# Side-chain swaps in a nanobody modelled against a Paraburkholderia pilus assembly protein

Target, a pilus assembly protein from Paraburkholderia: MPAATELGHTFELQAGLSLEQQLQSWAHDAGWTLTWNLTDDWVVPGNKSYGTDFAQAAQQVIEQAANNGADIRADLYSGNRSLVVHQAGAVR

Starting nanobody, numbered sequentially along its chain: QVQLQESGGGLVQAGGSLRLSCAASGSVSNIYIMGWYRQAPGKQRELVAAITSDGITIYANSVKGRFTISRDNAANTVYLQMNSLKPEDTAVYYCNVGLLRGGGRLIKYWGQGTQVTVSS

Predicted starting complex, target first:
Amino acid sequence: MPAATELGHTFELQAGLSLEQQLQSWAHDAGWTLTWNLTDDWVVPGNKSYGTDFAQAAQQVIEQAANNGADIRADLYSGNRSLVVHQAGAVR
Amino acid sequence: QVQLQESGGGLVQAGGSLRLSCAASGSVSNIYIMGWYRQAPGKQRELVAAITSDGITIYANSVKGRFTISRDNAANTVYLQMNSLKPEDTAVYYCNVGLLRGGGRLIKYWGQGTQVTVSS
């Protein structure tokens, strides 16, 4: 498939909206399944643009949330187009 | 605690409209996000729409242009106007609210769900 089919499909976070809900919308648009295996959710504090690849964009978002103190990580299953977000556990 | 009362579900023919309502009561002074998810048999629950207390919205692409979310902050009530309904919209629709806590954390509460059935 030509890479050009992803032009204009930039994933963006909007400040003030739920992190989980925005990632669910991204996943739906990209044909991925997002499993939010947490009880916690967060308000996104600032607008930010990510690239056109859902998997890369979502991993960056979760990494940034983790760097900001959320105890979460994402596991990517590209073969099934599935992303699971869950508690990071005791790793420090 | 927050209690959620959903209403407005039912059976409707394709092309028709329904309006869902969800009223929140109890400890409601800090409800930041209100919204709707849906779950069809054999599928995962999916976001339909959400709205913040200051009116910022998010919609699933499958419902954009057909569904409109709104809220009445004084009544702690969220609405989903569903127009141009399709058989694919058949699902249990769940109200969800998020109460804002420190650090931007959201504490979420769920309604019991209301059935929407769209016949051809």
């Amino acid at each position: 498939m030509p890479a050009a089919t992803e032009l204009g499909h930039t994933f963006e976070l909007q400040a003030g909206l739920s992190l989980e809900q925005q990632l669910q919308s991204w996943a739906h648009d990209a044909g991925w399944t997002l499993t939010w295996n947490l009880t916690d959710d967060w308000v996104v504090p600032g607008n930010k643009s990510y690239g056109t690849d859902f998997a890369q964009a979502a991993q960056q978002v979760i990494e940034q949330a983790a760097n900001n103190g959320a105890d979460i990580r994402a596991d990517l299953y590209s073969g099934n187009r599935s992303l699971v977000v869950h508690q990071a556990g005791a790793v420090r | 605690q927050v209690q959620l009362q959903e209403s407005g579900g039912g059976l409707v023919q394709a092309g028709g409209s329904l309006r869902l309502s969800c009223a929140a009561s109890g400890s409601v002074s800090n409800i930041y996000i209100m919204g709707w998810y849906r779950q069809a048999p054999g599928k995962q629950r999916e976001l339909v729409a959400a709205i913040t207390s200051d009116g910022i919205t998010i919609y699933a692409n499958s419902v954009k242009g057909r569904f409109t979310i709104s809220r009445d902050n004084a009544a702690n009530t969220v609405y989903l106007q569903m127009n141009s309904l399709k058989p694919e919209d058949t699902a249990v629709y769940y109200c969800n609210v998020g109460l804002l806590r420190g650090g931007g954390r959201l504490i979420k509460y769920w309604g019991q769900g209301t059935q929407v059935t769209v016949s051809s």

Every structure and binding outcome described here came from computation rather than experiment.

## Mutant 1

The starting design served as the first parent and received four swaps: I to T at position 33, A to N at 50, T to L at 52 and R to Y at 105. In CDR1, I33 had packed against target L17 and S18. In CDR2, A50 had grazed target Q21, and T52 target G16 and L17. In CDR3, R105 had formed a salt bridge with target D40.

The mutant fell far below the parent in predicted binding and was dropped. No reliable bound arrangement emerged, so the loss could not be traced to one swap.

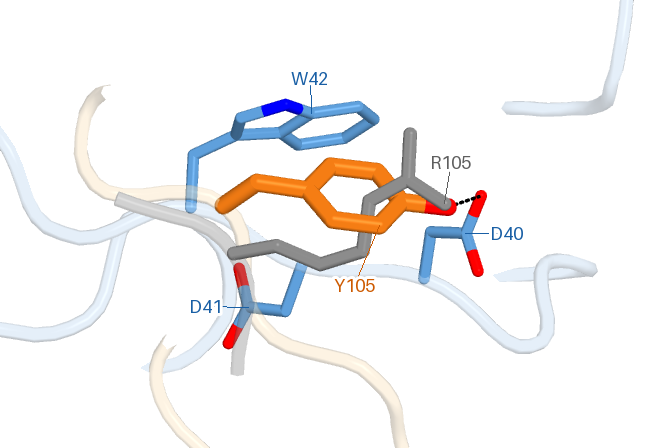
R to Y at position 105 is shown near target D40, W42 and D41, with the old side chain gray, the new one orange and target residues blue. Each close-up shows one of several predicted models, with close polar atoms joined by dashes; the text follows the consensus of the predictions, so the two can differ.

## Mutant 2

The swap was L to W at position 100, in CDR3, where leucine had only brushed target V43.

Predicted engagement of the target waned, and L100 stayed. Tryptophan packed against V43, but binder L106 lost its contact with target S18. The bulky ring may have gained its contact by disturbing the rest of the loop.

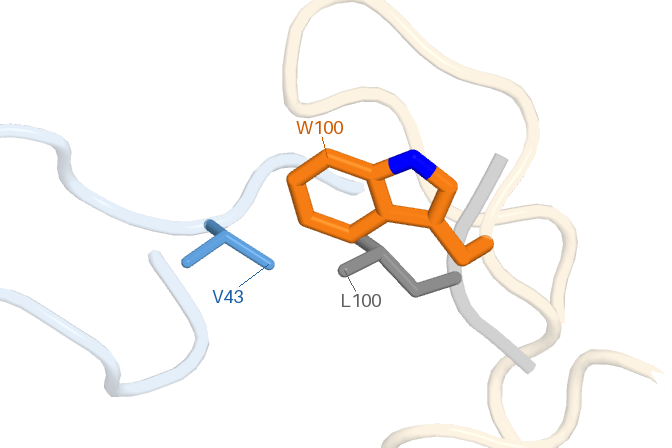
L to W at position 100 is shown beside target V43.

## Mutant 3

The swap was I to T at position 56, in CDR2. Isoleucine had rested against target L17.

With threonine in place, the nanobody was predicted to bind about as before, and the parent was kept. T56 still packed against L17, suggesting that a smaller, more polar side chain sufficed for this contact.

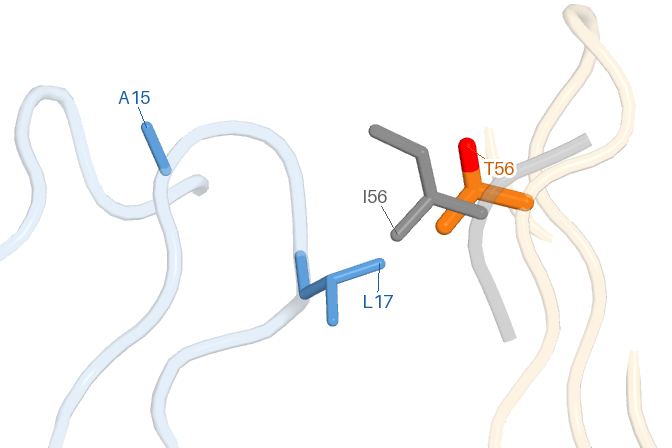
I to T at position 56 appears with target A15 and L17.

## Mutant 4

This mutant combined I to T at position 33 with R to P at 105. I33 had packed against target L17 and S18, and R105 had paired with target D40.

The prediction was that it might well bind far less avidly, and it was discarded. The model found no dependable pose. Threonine offers less nonpolar surface, while proline removes a charge and constrains the backbone; either could have been responsible.

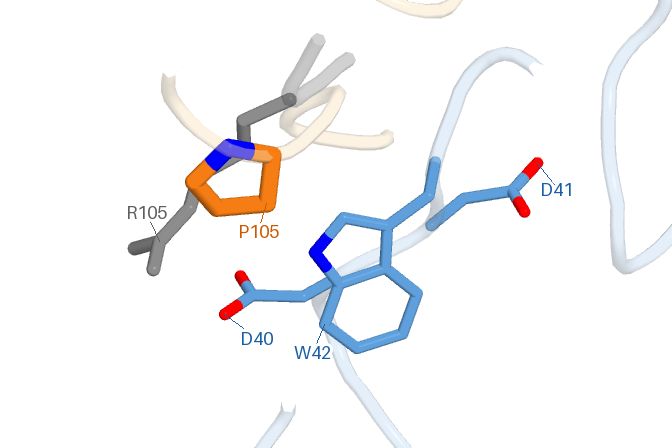
R to P at position 105 appears with target D40, D41 and W42.

## Mutant 5

The swap was I to R at position 56, whose isoleucine had contacted target L17.

This mutant outperformed the parent in predicted binding and replaced it. R56 hydrogen-bonded to the backbone of target A15 and packed against G16. Arginine's reach and hydrogen-bond donors probably suited the exposed backbone of this target loop.

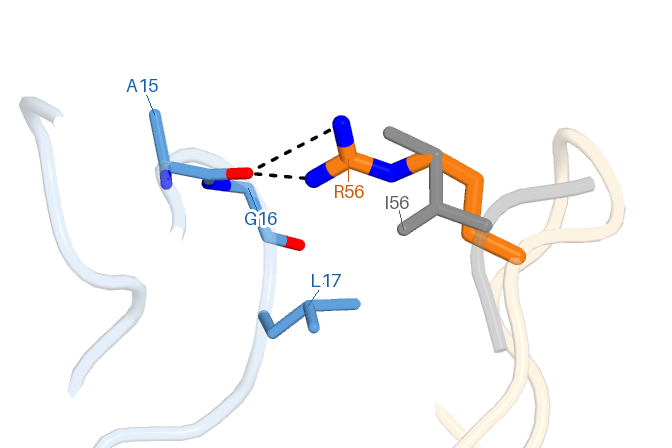
I to R at position 56 is drawn with target A15, G16 and L17.

## Mutant 6

Two CDR2 swaps were made: R to L at position 56 and I to L at 58. R56 had engaged target A15 and G16, while I58 lay against target L17 and Q21 in this parent.

Modelled engagement intensified, and both swaps were carried forward. L56 kept the G16 packing without the hydrogen bond, and L58 packed against target Q21 and Q22. Leucine's different branching may have fitted that helix better, although neither swap was tested alone.

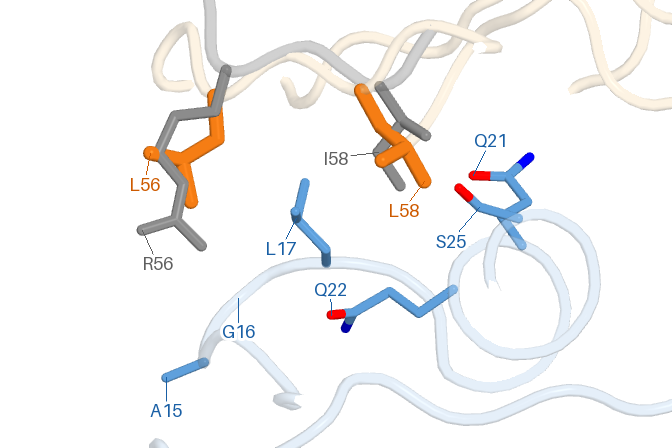
R to L at position 56 and I to L at 58 are drawn with target A15, G16, L17, Q21, Q22 and S25.

## Mutant 7

The swaps were Y to I at position 32, I to T at 33, L to N at 58 and R to P at 105. Y32, in CDR1, had hydrogen-bonded to the backbone of target G16 and packed against G16 and V43. I33 had touched target S18, L58 target Q21 and Q22, and R105 target D40 and W42.

With these swaps, the nanobody was expected to bind far more loosely, so the parent stood. No credible complex was obtained. The set included both swaps of mutant 4, leaving the effects at 32 and 58 unknown.

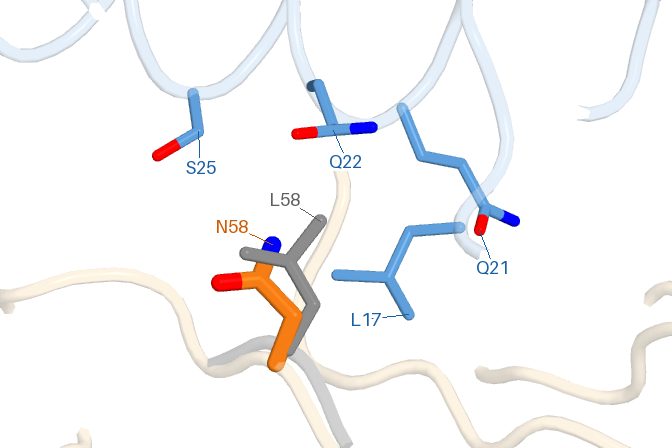
L to N at position 58 is shown near target L17, Q21, Q22 and S25, with the mutant laid onto the parent's pose.

## Mutant 8

The swap was K to H at position 108, in CDR3. Lysine had formed salt bridges with target E20 and D41 and packed against D41.

The model suggested that the mutant might bind about as avidly as the parent, and K108 was retained. Histidine lost the salt bridges but kept the packing and hydrogen-bonded to D41. A polar partner for that carboxylate apparently could substitute for a full charge.

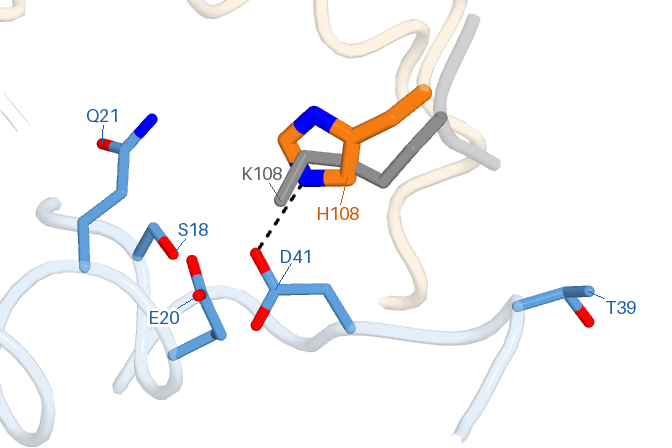
K to H at position 108 is shown among target S18, E20, Q21, T39 and D41.

## Mutant 9

The swaps were I to R at position 33, L to Y at 58, N to Q at 96 and R to V at 105. I33 had packed against target S18, and L58 against target Q21 and Q22. N96, in CDR3, had skimmed target Q21, while R105 had paired with target D40 and leaned on W42.

The set greatly underperformed the parent in predicted binding and was rejected. It yielded no trustworthy pose. Like the earlier mutants without one, it altered both 33 and 105, so their roles remained entangled.

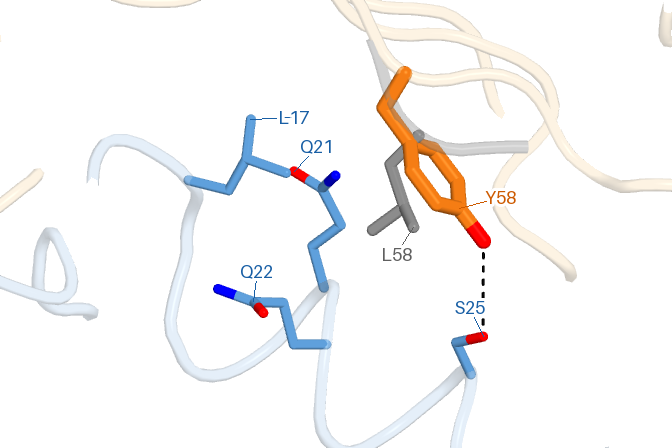
L to Y at position 58 appears with target L17, Q21, Q22 and S25.

## Mutant 10

The swap was Y to W at position 32. Tyrosine had hydrogen-bonded to the backbone of target G16 and packed against G16 and V43.

Computed engagement persisted essentially unchanged, and Y32 stayed. Tryptophan reproduced these contacts, probably because it too combines an aromatic face with a hydrogen-bond donor.

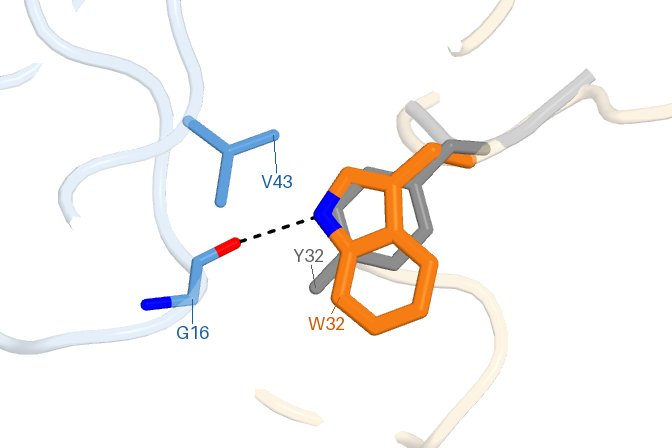
Y to W at position 32 appears with target G16 and V43.

## Mutant 11

This mutant carried Y to R at position 32 and L to F at 106. Y32 had engaged target G16 and V43. L106, in CDR3, had packed against target S18, D41, W42 and V43, with a backbone-to-backbone hydrogen bond to D41.

Once both swaps were made, predicted binding loosened, and neither was kept. F106 preserved leucine's contacts, whereas R32 kept the hydrogen bond but lost its packing. This pointed to the missing ring at 32, without clearing phenylalanine of a share.

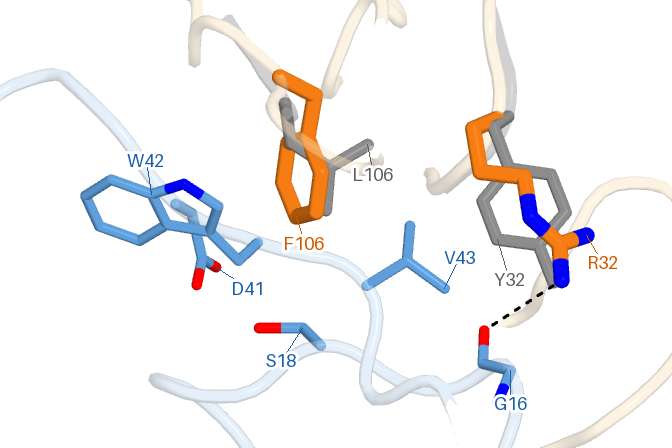
Y to R at position 32 and L to F at 106 are drawn with target G16, S18, D41, W42 and V43.

## Mutant 12

The swap was R to L at position 105. Arginine had formed a salt bridge with target D40 and packed against W42.

The mutant was expected to bind with much the same avidity, and the parent was kept. Leucine packed against both D40 and W42, so the salt bridge appeared dispensable when packing replaced it. Loss of this charge alone was therefore unlikely to explain the missing poses of earlier mutants.

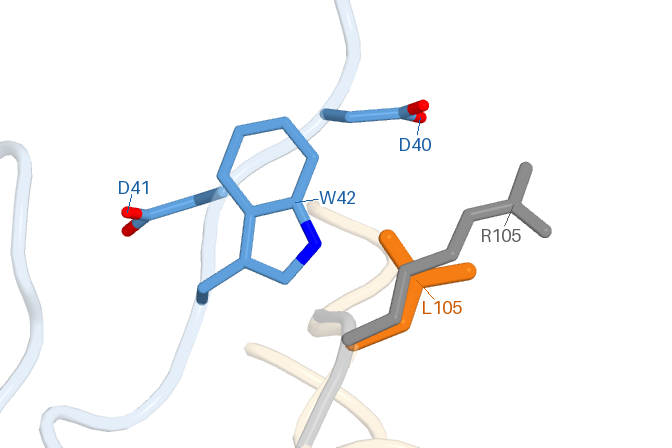
R to L at position 105 is drawn with target D40, D41 and W42.

## Mutant 13

The swap was T to V at position 57, a CDR2 residue in marginal contact with target L17.

The mutant roughly matched the parent in predicted binding and was not adopted. Valine, similar in shape, remained just as peripheral, suggesting that threonine's hydroxyl contributed little.

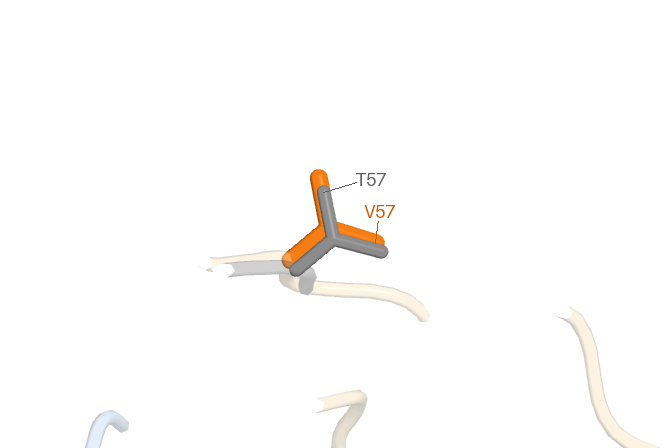
T to V at position 57 is shown with no target residue close enough to draw.

## Mutant 14

The swaps were L to R at position 56 and, in CDR3, L to D at 99, G to A at 104 and I to R at 107. L56 had packed against target G16, and L99 had made no lasting contact. G104 had shared a backbone hydrogen bond with target V43, and I107 had grazed target D40.

Predicted engagement strengthened, and this mutant became the parent. R56 restored the hydrogen bond to target A15, while D99 made no lasting contact either. A104 kept the backbone bond and added packing against V43. R107 packed against target T39 and formed a salt bridge with D40.

Elsewhere, binder Q44 gained a hydrogen bond to target T33, and binder K108 a backbone bond to T39, although L106 lost target S18. A closer fit along target T39 to V43 plausibly helped, but no single swap could be credited.

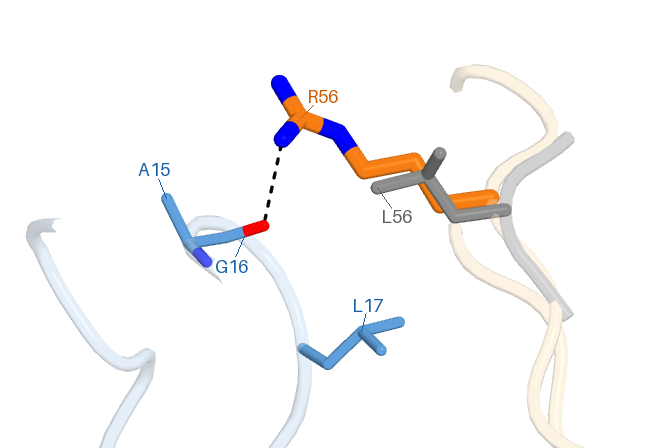
L to R at position 56 is shown beside target A15, G16 and L17.

## Mutant 15

The swaps were T to Y at position 52, T to L at 57, L to M at 106 and R to Y at 107. Both threonines had lain at the fringe of target L17, with T52 also near G16. L106 had engaged target D41, W42 and V43, and R107 target T39 and D40.

With this set installed, the nanobody was predicted to bind far more loosely, and the parent remained. Y52 packed against L17 and hydrogen-bonded to target Q21 and the S18 backbone. M106 kept leucine's contacts and reached S18, and binder R56 gained L17. However, L57 made no stable contact, and Y107 lost the salt bridge and most of the packing. Framework E46 also lost its hold on target H28, and binder L58 lost target Q22. These losses apparently outweighed the gains.

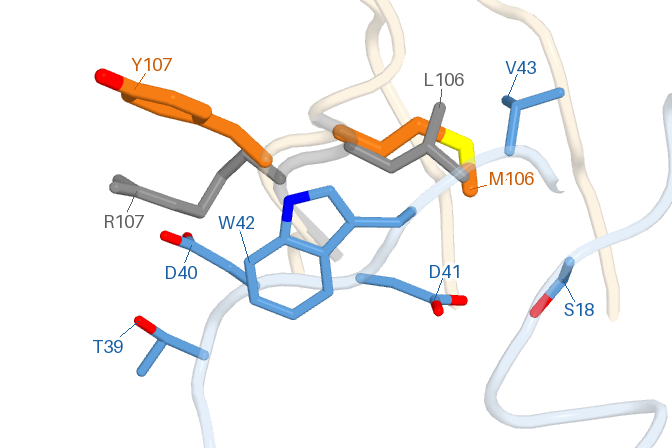
L to M at position 106 and R to Y at 107 appear with target S18, T39, D40, D41, W42 and V43.

## Mutant 16

This mutant combined A to P at position 104 with R to V at 107. A104 had packed against target V43 and bonded to its backbone, while R107 had engaged target T39 and D40.

The model indicated that it might well bind far less avidly, and it was set aside. P104 kept the backbone bond but lost the packing, and V107 made no sustained contact. The hydrogen bonds from binder Q44 to target T33 and from binder K108 to T39 also vanished. Valine was probably too short and nonpolar to engage D40, though proline may also have strained the loop.

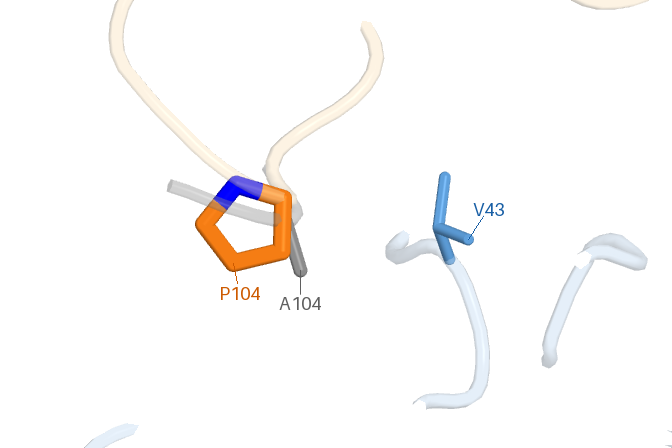
A to P at position 104 appears beside target V43.

## Mutant 17

The swap was Y to R at position 32, this time alone. Tyrosine had hydrogen-bonded to the backbone of target G16 and packed against G16 and V43.

The mutant trailed the parent in predicted binding, and Y32 was retained. R32 lost G16 and only brushed V43, while binder E46 stopped packing against target H28. Together with mutants 10 and 11, this suggested that an aromatic ring filled the site better than a flexible, charged chain.

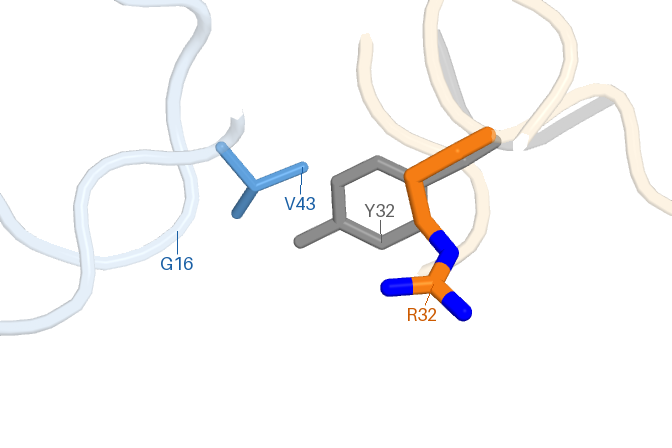
Y to R at position 32 is drawn with target G16 and V43.

## Mutant 18

The swaps were R to K at position 105 and L to I at 106. R105 had packed against target D40 and W42 and formed a salt bridge with D40. L106 had packed against target D41, W42 and V43 and bonded to the D41 backbone.

Modelled engagement weakened, and the parent was kept. Both new residues preserved these contacts, and binder R56 even gained target L17, so the contacts did not explain the decline.

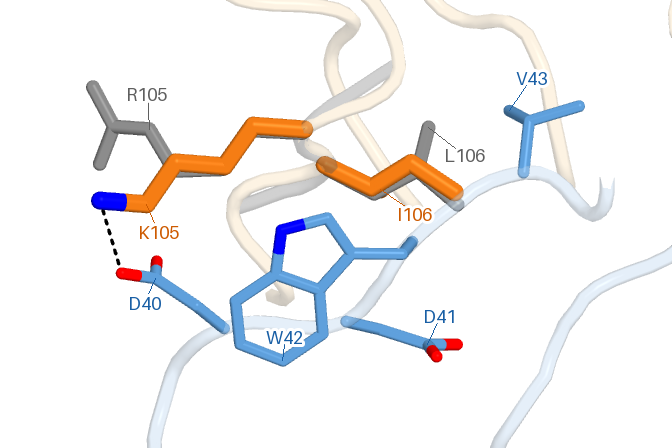
R to K at position 105 and L to I at 106 are shown with target D40, D41, W42 and V43.

## The best design and what the predictions favored

Mutant 14 was the best design, with a confidently modelled interface and far better predicted binding than the start. Its net swaps were I to R at position 56, I to L at 58, L to D at 99, G to A at 104 and I to R at 107.

Final nanobody: QVQLQESGGGLVQAGGSLRLSCAASGSVSNIYIMGWYRQAPGKQRELVAAITSDGRTLYANSVKGRFTISRDNAANTVYLQMNSLKPEDTAVYYCNVGDLRGGARLRKYWGQGTQVTVSS

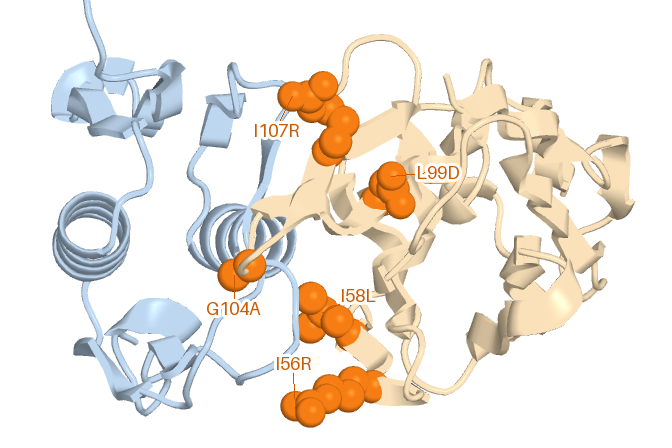
The whole final complex is shown with the target pale blue, the binder pale orange and the side chains that differ from the start as orange spheres.

The predictions favored a CDR3 lying along target T39 to V43, held by backbone hydrogen bonds from binder positions 104, 106 and 108. The best design paired a small A104 with target V43, a hydrophobic L106 with D41 to V43, and a long, positive R107 with D40. Charge was optional at 105, where leucine served as well as arginine, and at 108, where histidine matched lysine.

At the target's A15 to S18 loop, the predictions favored an aromatic hydrogen-bond donor at binder position 32, either Y or W. Arginine improved on isoleucine at 56, although leucine also worked there alongside L58, which packed against target Q21 and Q22. Framework residues Y37, Q44, E46, L47 and N61, never varied, completed the interface at target E20, Q21, H28, D29 and T33.

The clearest swaps to avoid were arginine at 32 and tryptophan at 100. Changing 33 and 105 together, introducing proline at 104, or replacing L106 or R107 also accompanied poorer predicted binding, but only in combinations, so these warranted caution rather than individual blame.